# Substitutions in a minibinder against a Rhodotorula A/B barrel protein

The surface this minibinder covers combines a helical stretch of the target, the loop that follows it, and neighbouring β-strands. The target is a stress-response A/B barrel domain-containing protein from Rhodotorula, possibly a single domain of it. The 89-residue binder meets it mainly with its third and fourth helices and its C-terminal tail. All structures and outcomes here are computed predictions, and none is measured in an experiment.

Target sequence: MPGKIVHTVFWKWNGSQPADFIAQLRTAAQGMVGQIPGLKRVEMGAPLESTKARSQGWQTMLYAEIESEEALKVYADHQAHVDFKKLTAPYSTEIMAFDIEV

Starting binder: SEEERRRQERELVEAVAAIIAEGVRNGESEASVRRRIRRAAYAIYERSPLISRETLDRFLDFVDAYLERAGLSADFNAEIFVLSFMEGI

Structure prediction before any mutation:
Amino acid sequence: MPGKIVHTVFWKWNGSQPADFIAQLRTAAQGMVGQIPGLKRVEMGAPLESTKARSQGWQTMLYAEIESEEALKVYADHQAHVDFKKLTAPYSTEIMAFDIEV
Amino acid sequence: SEEERRRQERELVEAVAAIIAEGVRNGESEASVRRRIRRAAYAIYERSPLISRETLDRFLDFVDAYLERAGLSADFNAEIFVLSFMEGI
């Protein structure tokens, strides 16, 4: 079936984020899966320590599997996603998104 | 049109980002910045027919959550603030 989306997002942070920040983000991101139709899986984490030098200073990645481009549009404006962004926006200094169709 | 709606929403979000940035630069109190934000947001909303009340309320809630967590930080980044609300990232 054509049209599944792998949605990836990368952040750099300003240094003021709380100590358990990534754990908070993981919990919130997993919560979106149960609320946003067509969002099938989310993973978040810091660069793998052994290959961190290859990450060019990016500090956190979100990986999402979304069932279609239409579901991606639903995700973009969904309240649960807006609530998630409330957690990241105060601490973000750079954001990059990279989406592919699989 | 969807494109015109997005333009009107962006004007709202950018105006508020500018107020926050100005407040940071000038050492303005958070209470004063919050008052200026609400005044500007409602004025823009009243002249922006494609901005729904739901979007306005969501945006003001986003602003409140943002300021509660970060305050008026010297690290404020207007581009990221706008991107965080406007884009589906």

Every substitution is in the binder, and each variant is built on, and compared with, the best design so far.

Variant 1. Ala70Asn/Ile80Ala changes a helix 3 alanine that rests on the target's Pro90 and a helix 4 isoleucine that lies along target residues Ser92 to Ile95. The pair is expected to reduce affinity sharply and is dropped. The complex cannot be modelled with confidence, so new contacts are unknown. Shrinking the isoleucine plausibly removes important packing, but the asparagine may contribute too.

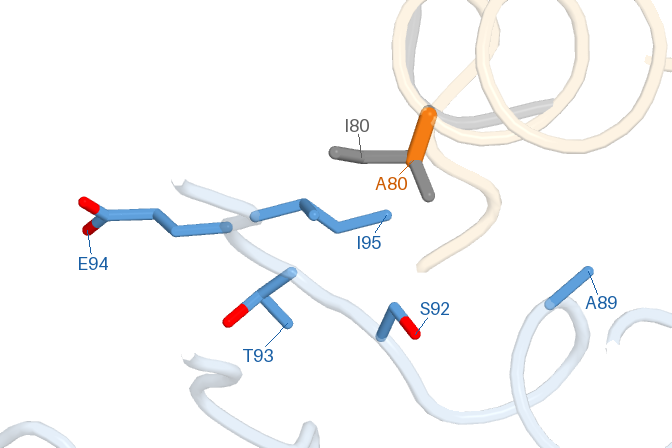
Ile80Ala, laid onto the earlier design's pose beside target Ala89 and Ser92 to Ile95, with the old side chain gray, the new one orange and target residues blue. Only one of the repeated predictions is pictured each time, with dashes for its possible hydrogen bonds; the description keeps to bonds found in a majority of the models.

Variant 2. Leu83Asp puts a charge in helix 4, where leucine touches the target's Ile95. It is predicted to be neutral and is not kept. The aspartate makes no lasting contact with the target, which suggests that the leucine's packing is peripheral.

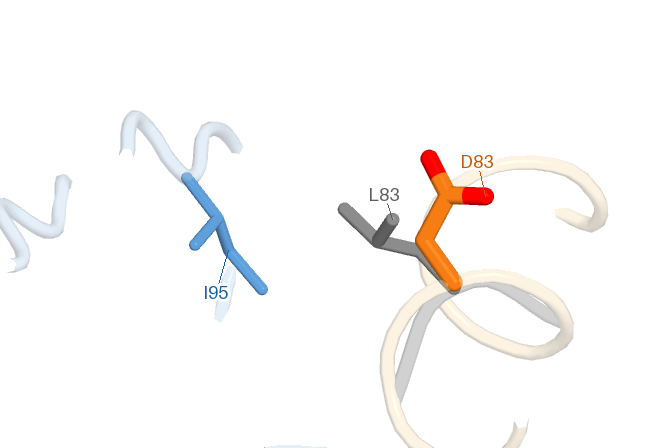
Leu83Asp, shown with target Ile95.

Variant 3. Ile89Lys replaces the binder's last residue, which nestles against the target's Val9, Ile95 and Ala97 and makes a backbone hydrogen bond with its His81. A large predicted loss follows, and the isoleucine stays. No reliable binding arrangement emerges, probably because this hydrophobic strand surface offers nothing to compensate for burying a charge.

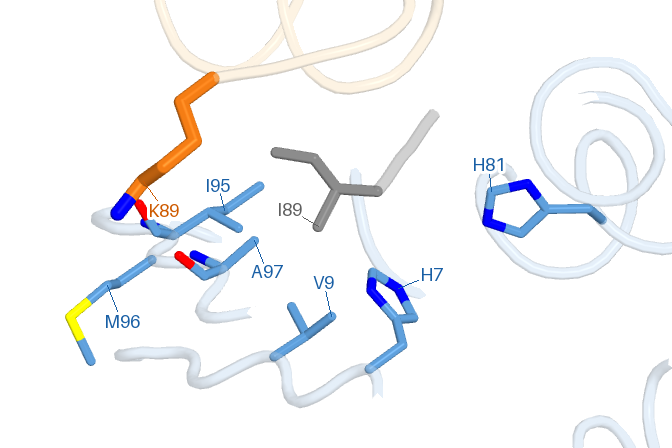
Ile89Lys, laid onto the earlier design's pose among target His7, Val9, His81, Ile95, Met96 and Ala97.

Variant 4. Tyr66Phe removes the hydroxyl from a helix 3 ring that sits against the target's Ala89 and Pro90. Predicted affinity is essentially unchanged, so tyrosine remains. Phenylalanine covers the same residues, implying that the ring makes the contact and the hydroxyl adds little.

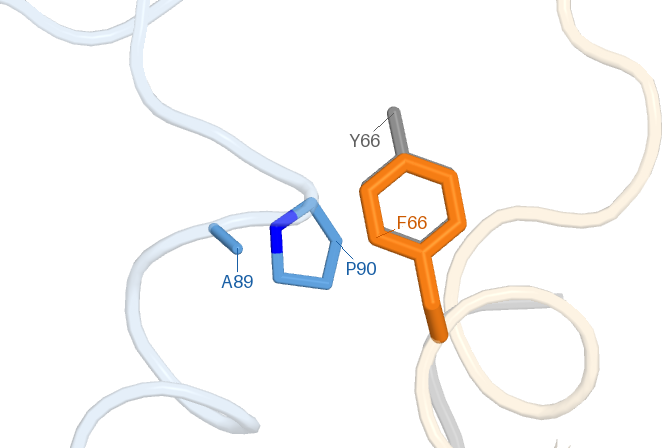
Tyr66Phe next to target Ala89 and Pro90.

Variant 5. Ile80Thr/Glu87Met alters the isoleucine along target Ser92 to Ile95 and a tail glutamate with a backbone hydrogen bond to target Lys85. The combination is predicted to be deleterious and is set aside. Threonine reaches only the target's Thr93 and Glu94, while methionine just grazes its His81 and Lys85. Binder Leu83 and Ile89 also lose target Ile95 and Ala97, respectively. Looser strand packing is a likely cause, though the two substitutions cannot be separated.

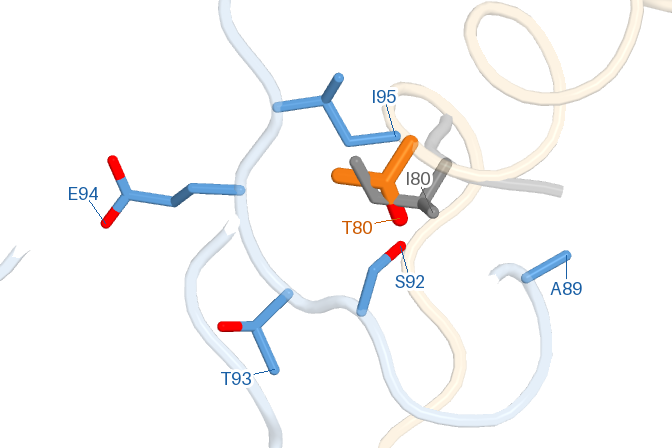
Ile80Thr with target Ala89 and Ser92 to Ile95.

Variant 6. Ala65Ile enlarges a helix 3 residue that touches the target's Lys86. The result is no appreciable predicted gain or loss, and alanine is retained. Isoleucine meets the same lysine without finding another partner, so the extra bulk seems to be tolerated but unused.

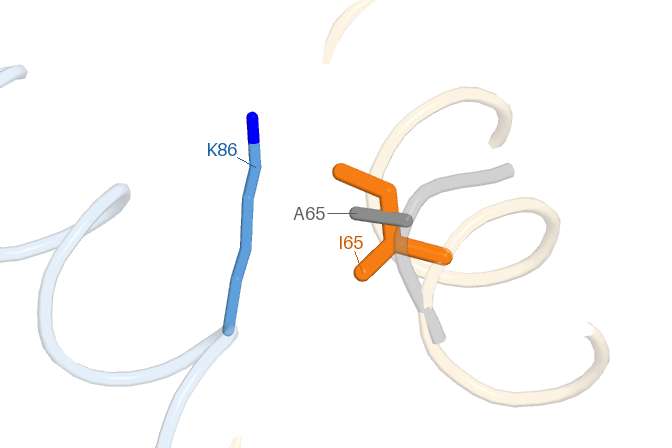
Ala65Ile beside target Lys86.

Variant 7. Asp61Ser/Gly88Pro changes helix 3 and the tail. The aspartate forms a salt bridge with target Lys86 but also lies near the like-charged target Asp83; the glycine only brushes the target's His7, Tyr75, Ala76 and His81. Together they are expected to enhance affinity, and this becomes the best design so far. Serine hydrogen-bonds to Lys86, and proline contacts Ala76 and makes a backbone hydrogen bond to His7, although binder Ile89 leaves target Ala97. Relief of charge repulsion, a stiffer tail, or both could be responsible.

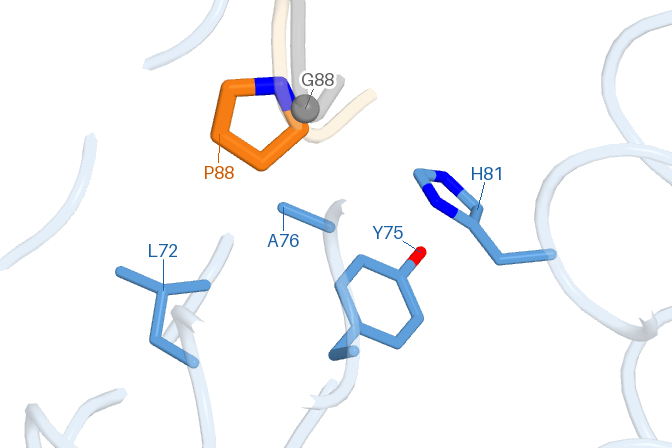
Gly88Pro among target Leu72, Tyr75, Ala76 and His81.

Variant 8. Phe62Leu replaces a helix 3 ring that lies against the target's Lys85, Lys86 and Ala89. It is predicted to be strongly deleterious and is discarded. The model finds no convincing placement for the binder. A broad, flat ring probably covers the alanine and the hydrocarbon stems of the lysines better than leucine can.

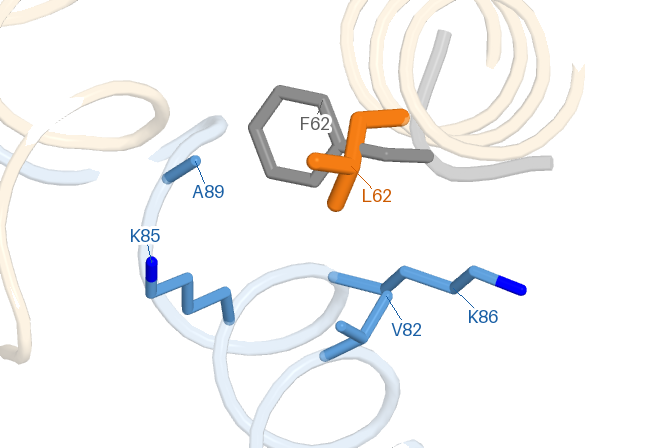
Phe62Leu with target Val82, Lys85, Lys86 and Ala89.

Variant 9. Phe85Trp enlarges a helix 4 residue whose only steady contact is a backbone hydrogen bond to target Lys85. This brings a predicted gain and is carried forward. Tryptophan keeps the bond and reaches the target's Val82, so the larger ring likely buries more hydrophobic surface. Elsewhere, binder Arg58 gains a hydrogen bond to target Gln79, and binder Ser84 stops touching target Ala89.

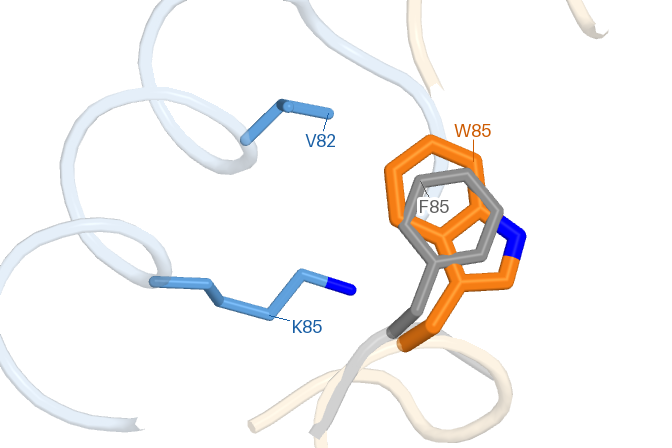
Phe85Trp alongside target Val82 and Lys85.

Variant 10. Ala65Met/Asp75Tyr changes the alanine against target Lys86 and a loop aspartate that at this stage has no consistent target contact. Affinity is expected to fall steeply, and neither substitution is kept. Methionine still touches Lys86 and tyrosine reaches the target's Asn14, while binder Ile80 loses target Glu94. These small shifts do not explain so large an effect or show which substitution causes it.

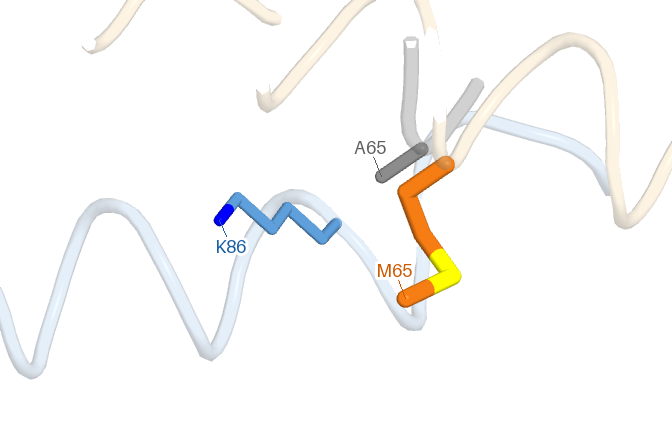
Ala65Met beside target Lys86.

Variant 11. Pro88Asn replaces the tail proline, which now sits against the target's Leu72, Tyr75 and Ala76 and keeps its backbone hydrogen bond to His7. The predicted loss is large, so proline stays. Asparagine preserves the bond and the Ala76 contact but gives up Leu72 and Tyr75. Binder Arg58, Arg69 and Ile80 also lose contacts, hinting that the compact, rigid proline helps seat the whole binder.

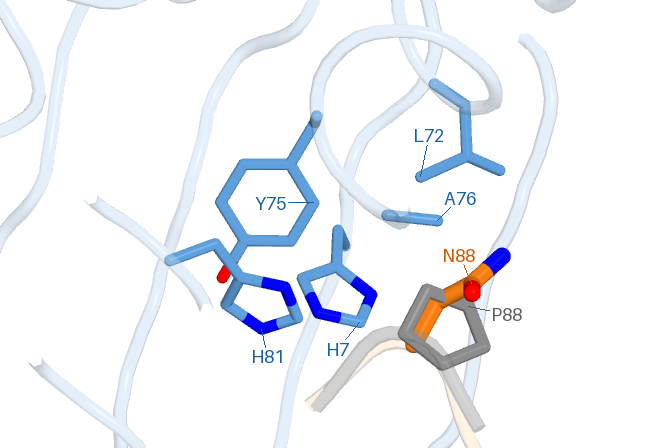
Pro88Asn among target His7, Leu72, Tyr75, Ala76 and His81.

Variant 12. Glu87Arg reverses the charge of a tail residue that at this point only skims the target's His81 and Lys85. It is expected to reduce affinity greatly and is not adopted. Arginine touches target Ala97, while binder Arg69 loses target Tyr91. The contacts offer no clear explanation, though a positive charge near Lys85 may be unfavorable.

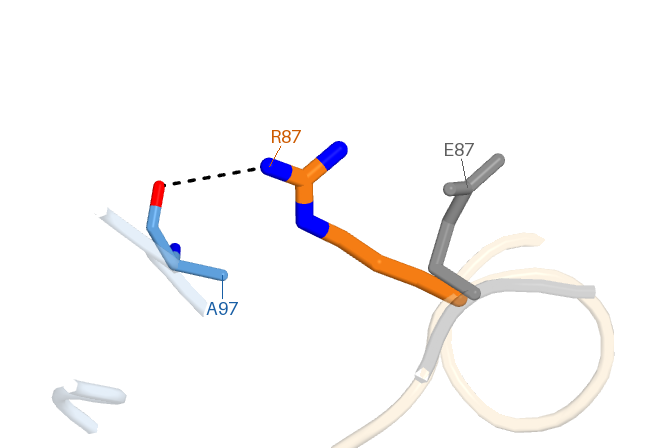
Glu87Arg with target Ala97.

Variant 13. Phe62Leu returns, now in the design carrying Trp85, where the phenylalanine still covers target Lys85, Lys86 and Ala89. Again there is a large predicted loss, and phenylalanine stays. This time the contacts can be read: leucine touches both lysines but misses Ala89, supporting the idea that the patch needs the ring's full span.

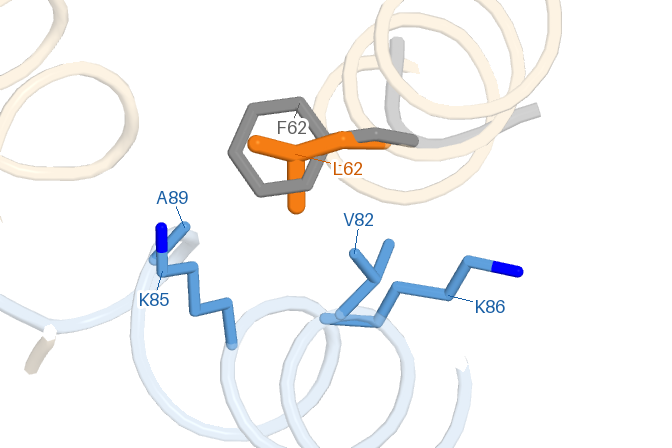
Phe62Leu in the Trp85 design, with target Val82, Lys85, Lys86 and Ala89.

Variant 14. Pro88Thr puts a small, branched side chain in place of the proline that contacts the target's His7, Leu72, Tyr75 and Ala76. The change is predicted to be deleterious and is dropped. Threonine holds Tyr75 and Ala76 but loses Leu72 and the hydrogen bond to His7, and binder Ile80 slips off target Glu94 and Ile95. It may mimic some of proline's bulk without fixing the backbone in the same way.

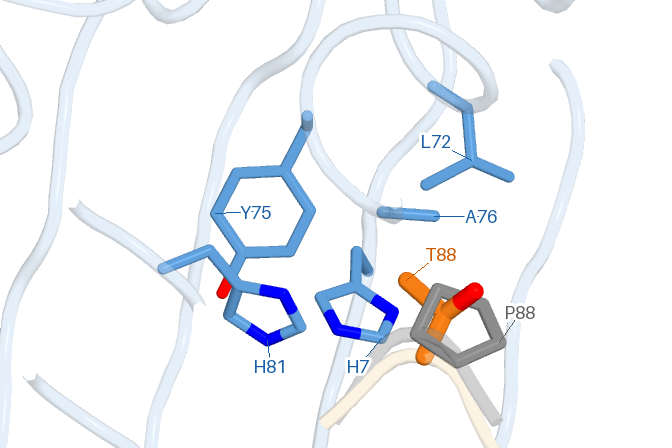
Pro88Thr among target His7, Leu72, Tyr75, Ala76 and His81.

Variant 15. Ile89Val trims a carbon from the terminal residue, which currently rests on the target's Val9 and Ile95. This is predicted to be beneficial and gives a new best design so far. Valine keeps both contacts, and the neighbouring binder Pro88 now also presses against target His7. A smaller side chain that is still hydrophobic may let the tail settle more snugly.

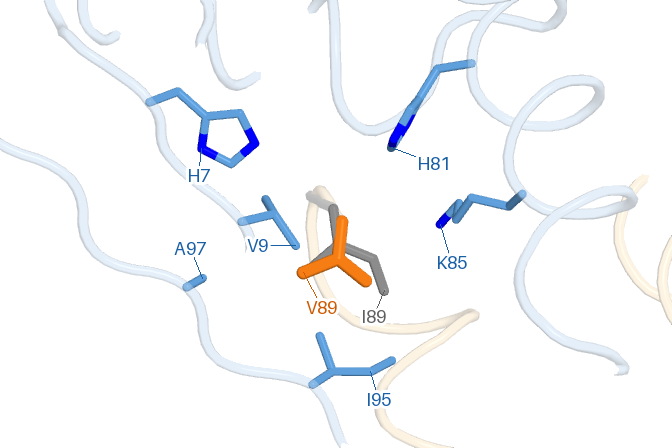
Ile89Val with target His7, Val9, His81, Lys85, Ile95 and Ala97.

Variant 16. Ser61Tyr/Ile80Ser changes the serine bonded to target Lys86 and the isoleucine along target Ser92 to Ile95. A large predicted loss rules the pair out. Tyrosine leans on Lys86 without the hydrogen bond. The new serine bonds to Ser92 and touches Thr93 but abandons Glu94 and Ile95. The tail shifts too, with binder Val89 taking over the bond to target His7 from Pro88 and reaching target Trp11. New polar contacts may not repay the lost packing, although the tyrosine could share responsibility.

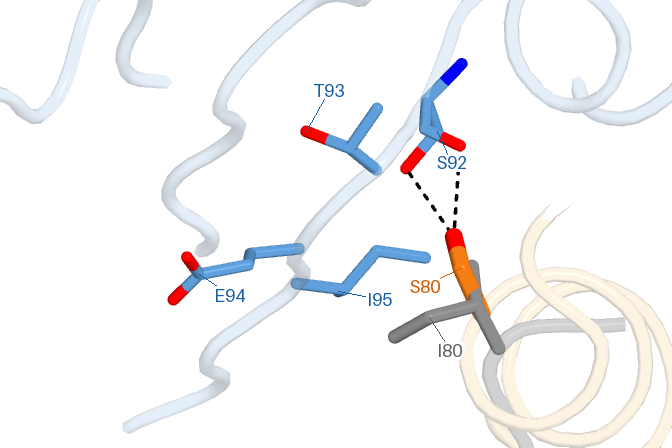
Ile80Ser along target Ser92 to Ile95.

Variant 17. Pro88His introduces an aromatic ring where proline fits against the target's His7, Leu72, Tyr75 and Ala76. Histidine is expected to reduce affinity markedly and is not kept. It retains the backbone bond to His7 and touches Leu72 and Ala76, but no longer packs against His7 or Tyr75. Binder Glu87 also loses a backbone bond to target Lys85. Proline's shape and rigidity again seem hard to replace.

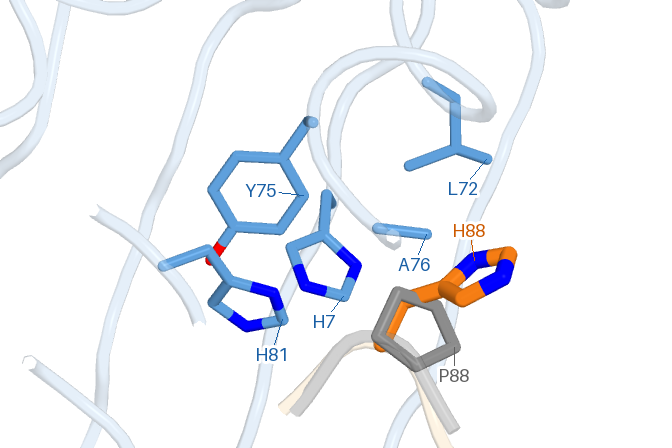
Pro88His among target His7, Leu72, Tyr75, Ala76 and His81.

Variant 18. Arg58Lys/Ser61Asn changes two polar helix 3 residues. The arginine hydrogen-bonds to the target's Gln79 and Asp77 backbone, and the serine to its Lys86. The pair is predicted to be neutral and is not carried forward. Lysine keeps the Asp77 bond and touches Gln79 without bonding to it, while asparagine bonds to Lys86. Similar hydrogen-bonding groups appear to suffice here.

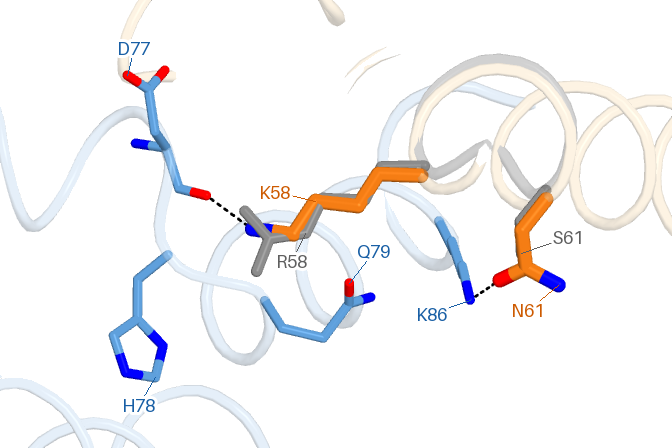
Arg58Lys/Ser61Asn with target Asp77, His78, Gln79 and Lys86.

The best design overall is variant 15, which carries Asp61Ser/Phe85Trp/Gly88Pro/Ile89Val. Its interface is modelled with confidence, and its predicted affinity is far better than that of the starting binder.

Final binder: SEEERRRQERELVEAVAAIIAEGVRNGESEASVRRRIRRAAYAIYERSPLISRETLDRFLSFVDAYLERAGLSADFNAEIFVLSWMEPV

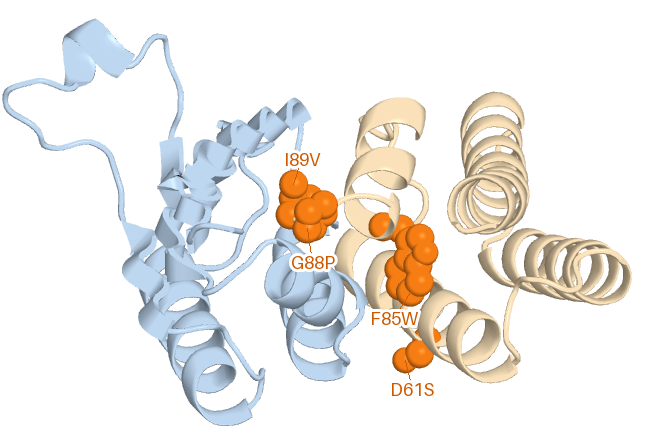
The whole final complex, with the target pale blue, the binder pale orange and side chains that differ from the start as orange spheres.

For this target, the predictions favor close-fitting hydrophobic side chains at a few binder positions. Phe62 spans the target's Lys85, Lys86 and Ala89, and Trp85 reaches its Val82. In the tail, Pro88 fits against the target's His7, Leu72, Tyr75 and Ala76, and the small Val89 covers its Val9 and Ile95. Ile80, along the target's Ser92 to Ile95, also seems worth keeping, although it is only ever changed alongside another residue.

The predictions are more permissive elsewhere in the binder. Position 66 accepts tyrosine or phenylalanine, 65 alanine or isoleucine, and 83 even aspartate. A positive residue at 58 and an uncharged hydrogen-bonding one at 61 suit the target's polar helical surface. They disfavor leucine at 62, arginine at 87, lysine at 89, every tested replacement for Pro88 and, less certainly, smaller or polar residues at 80.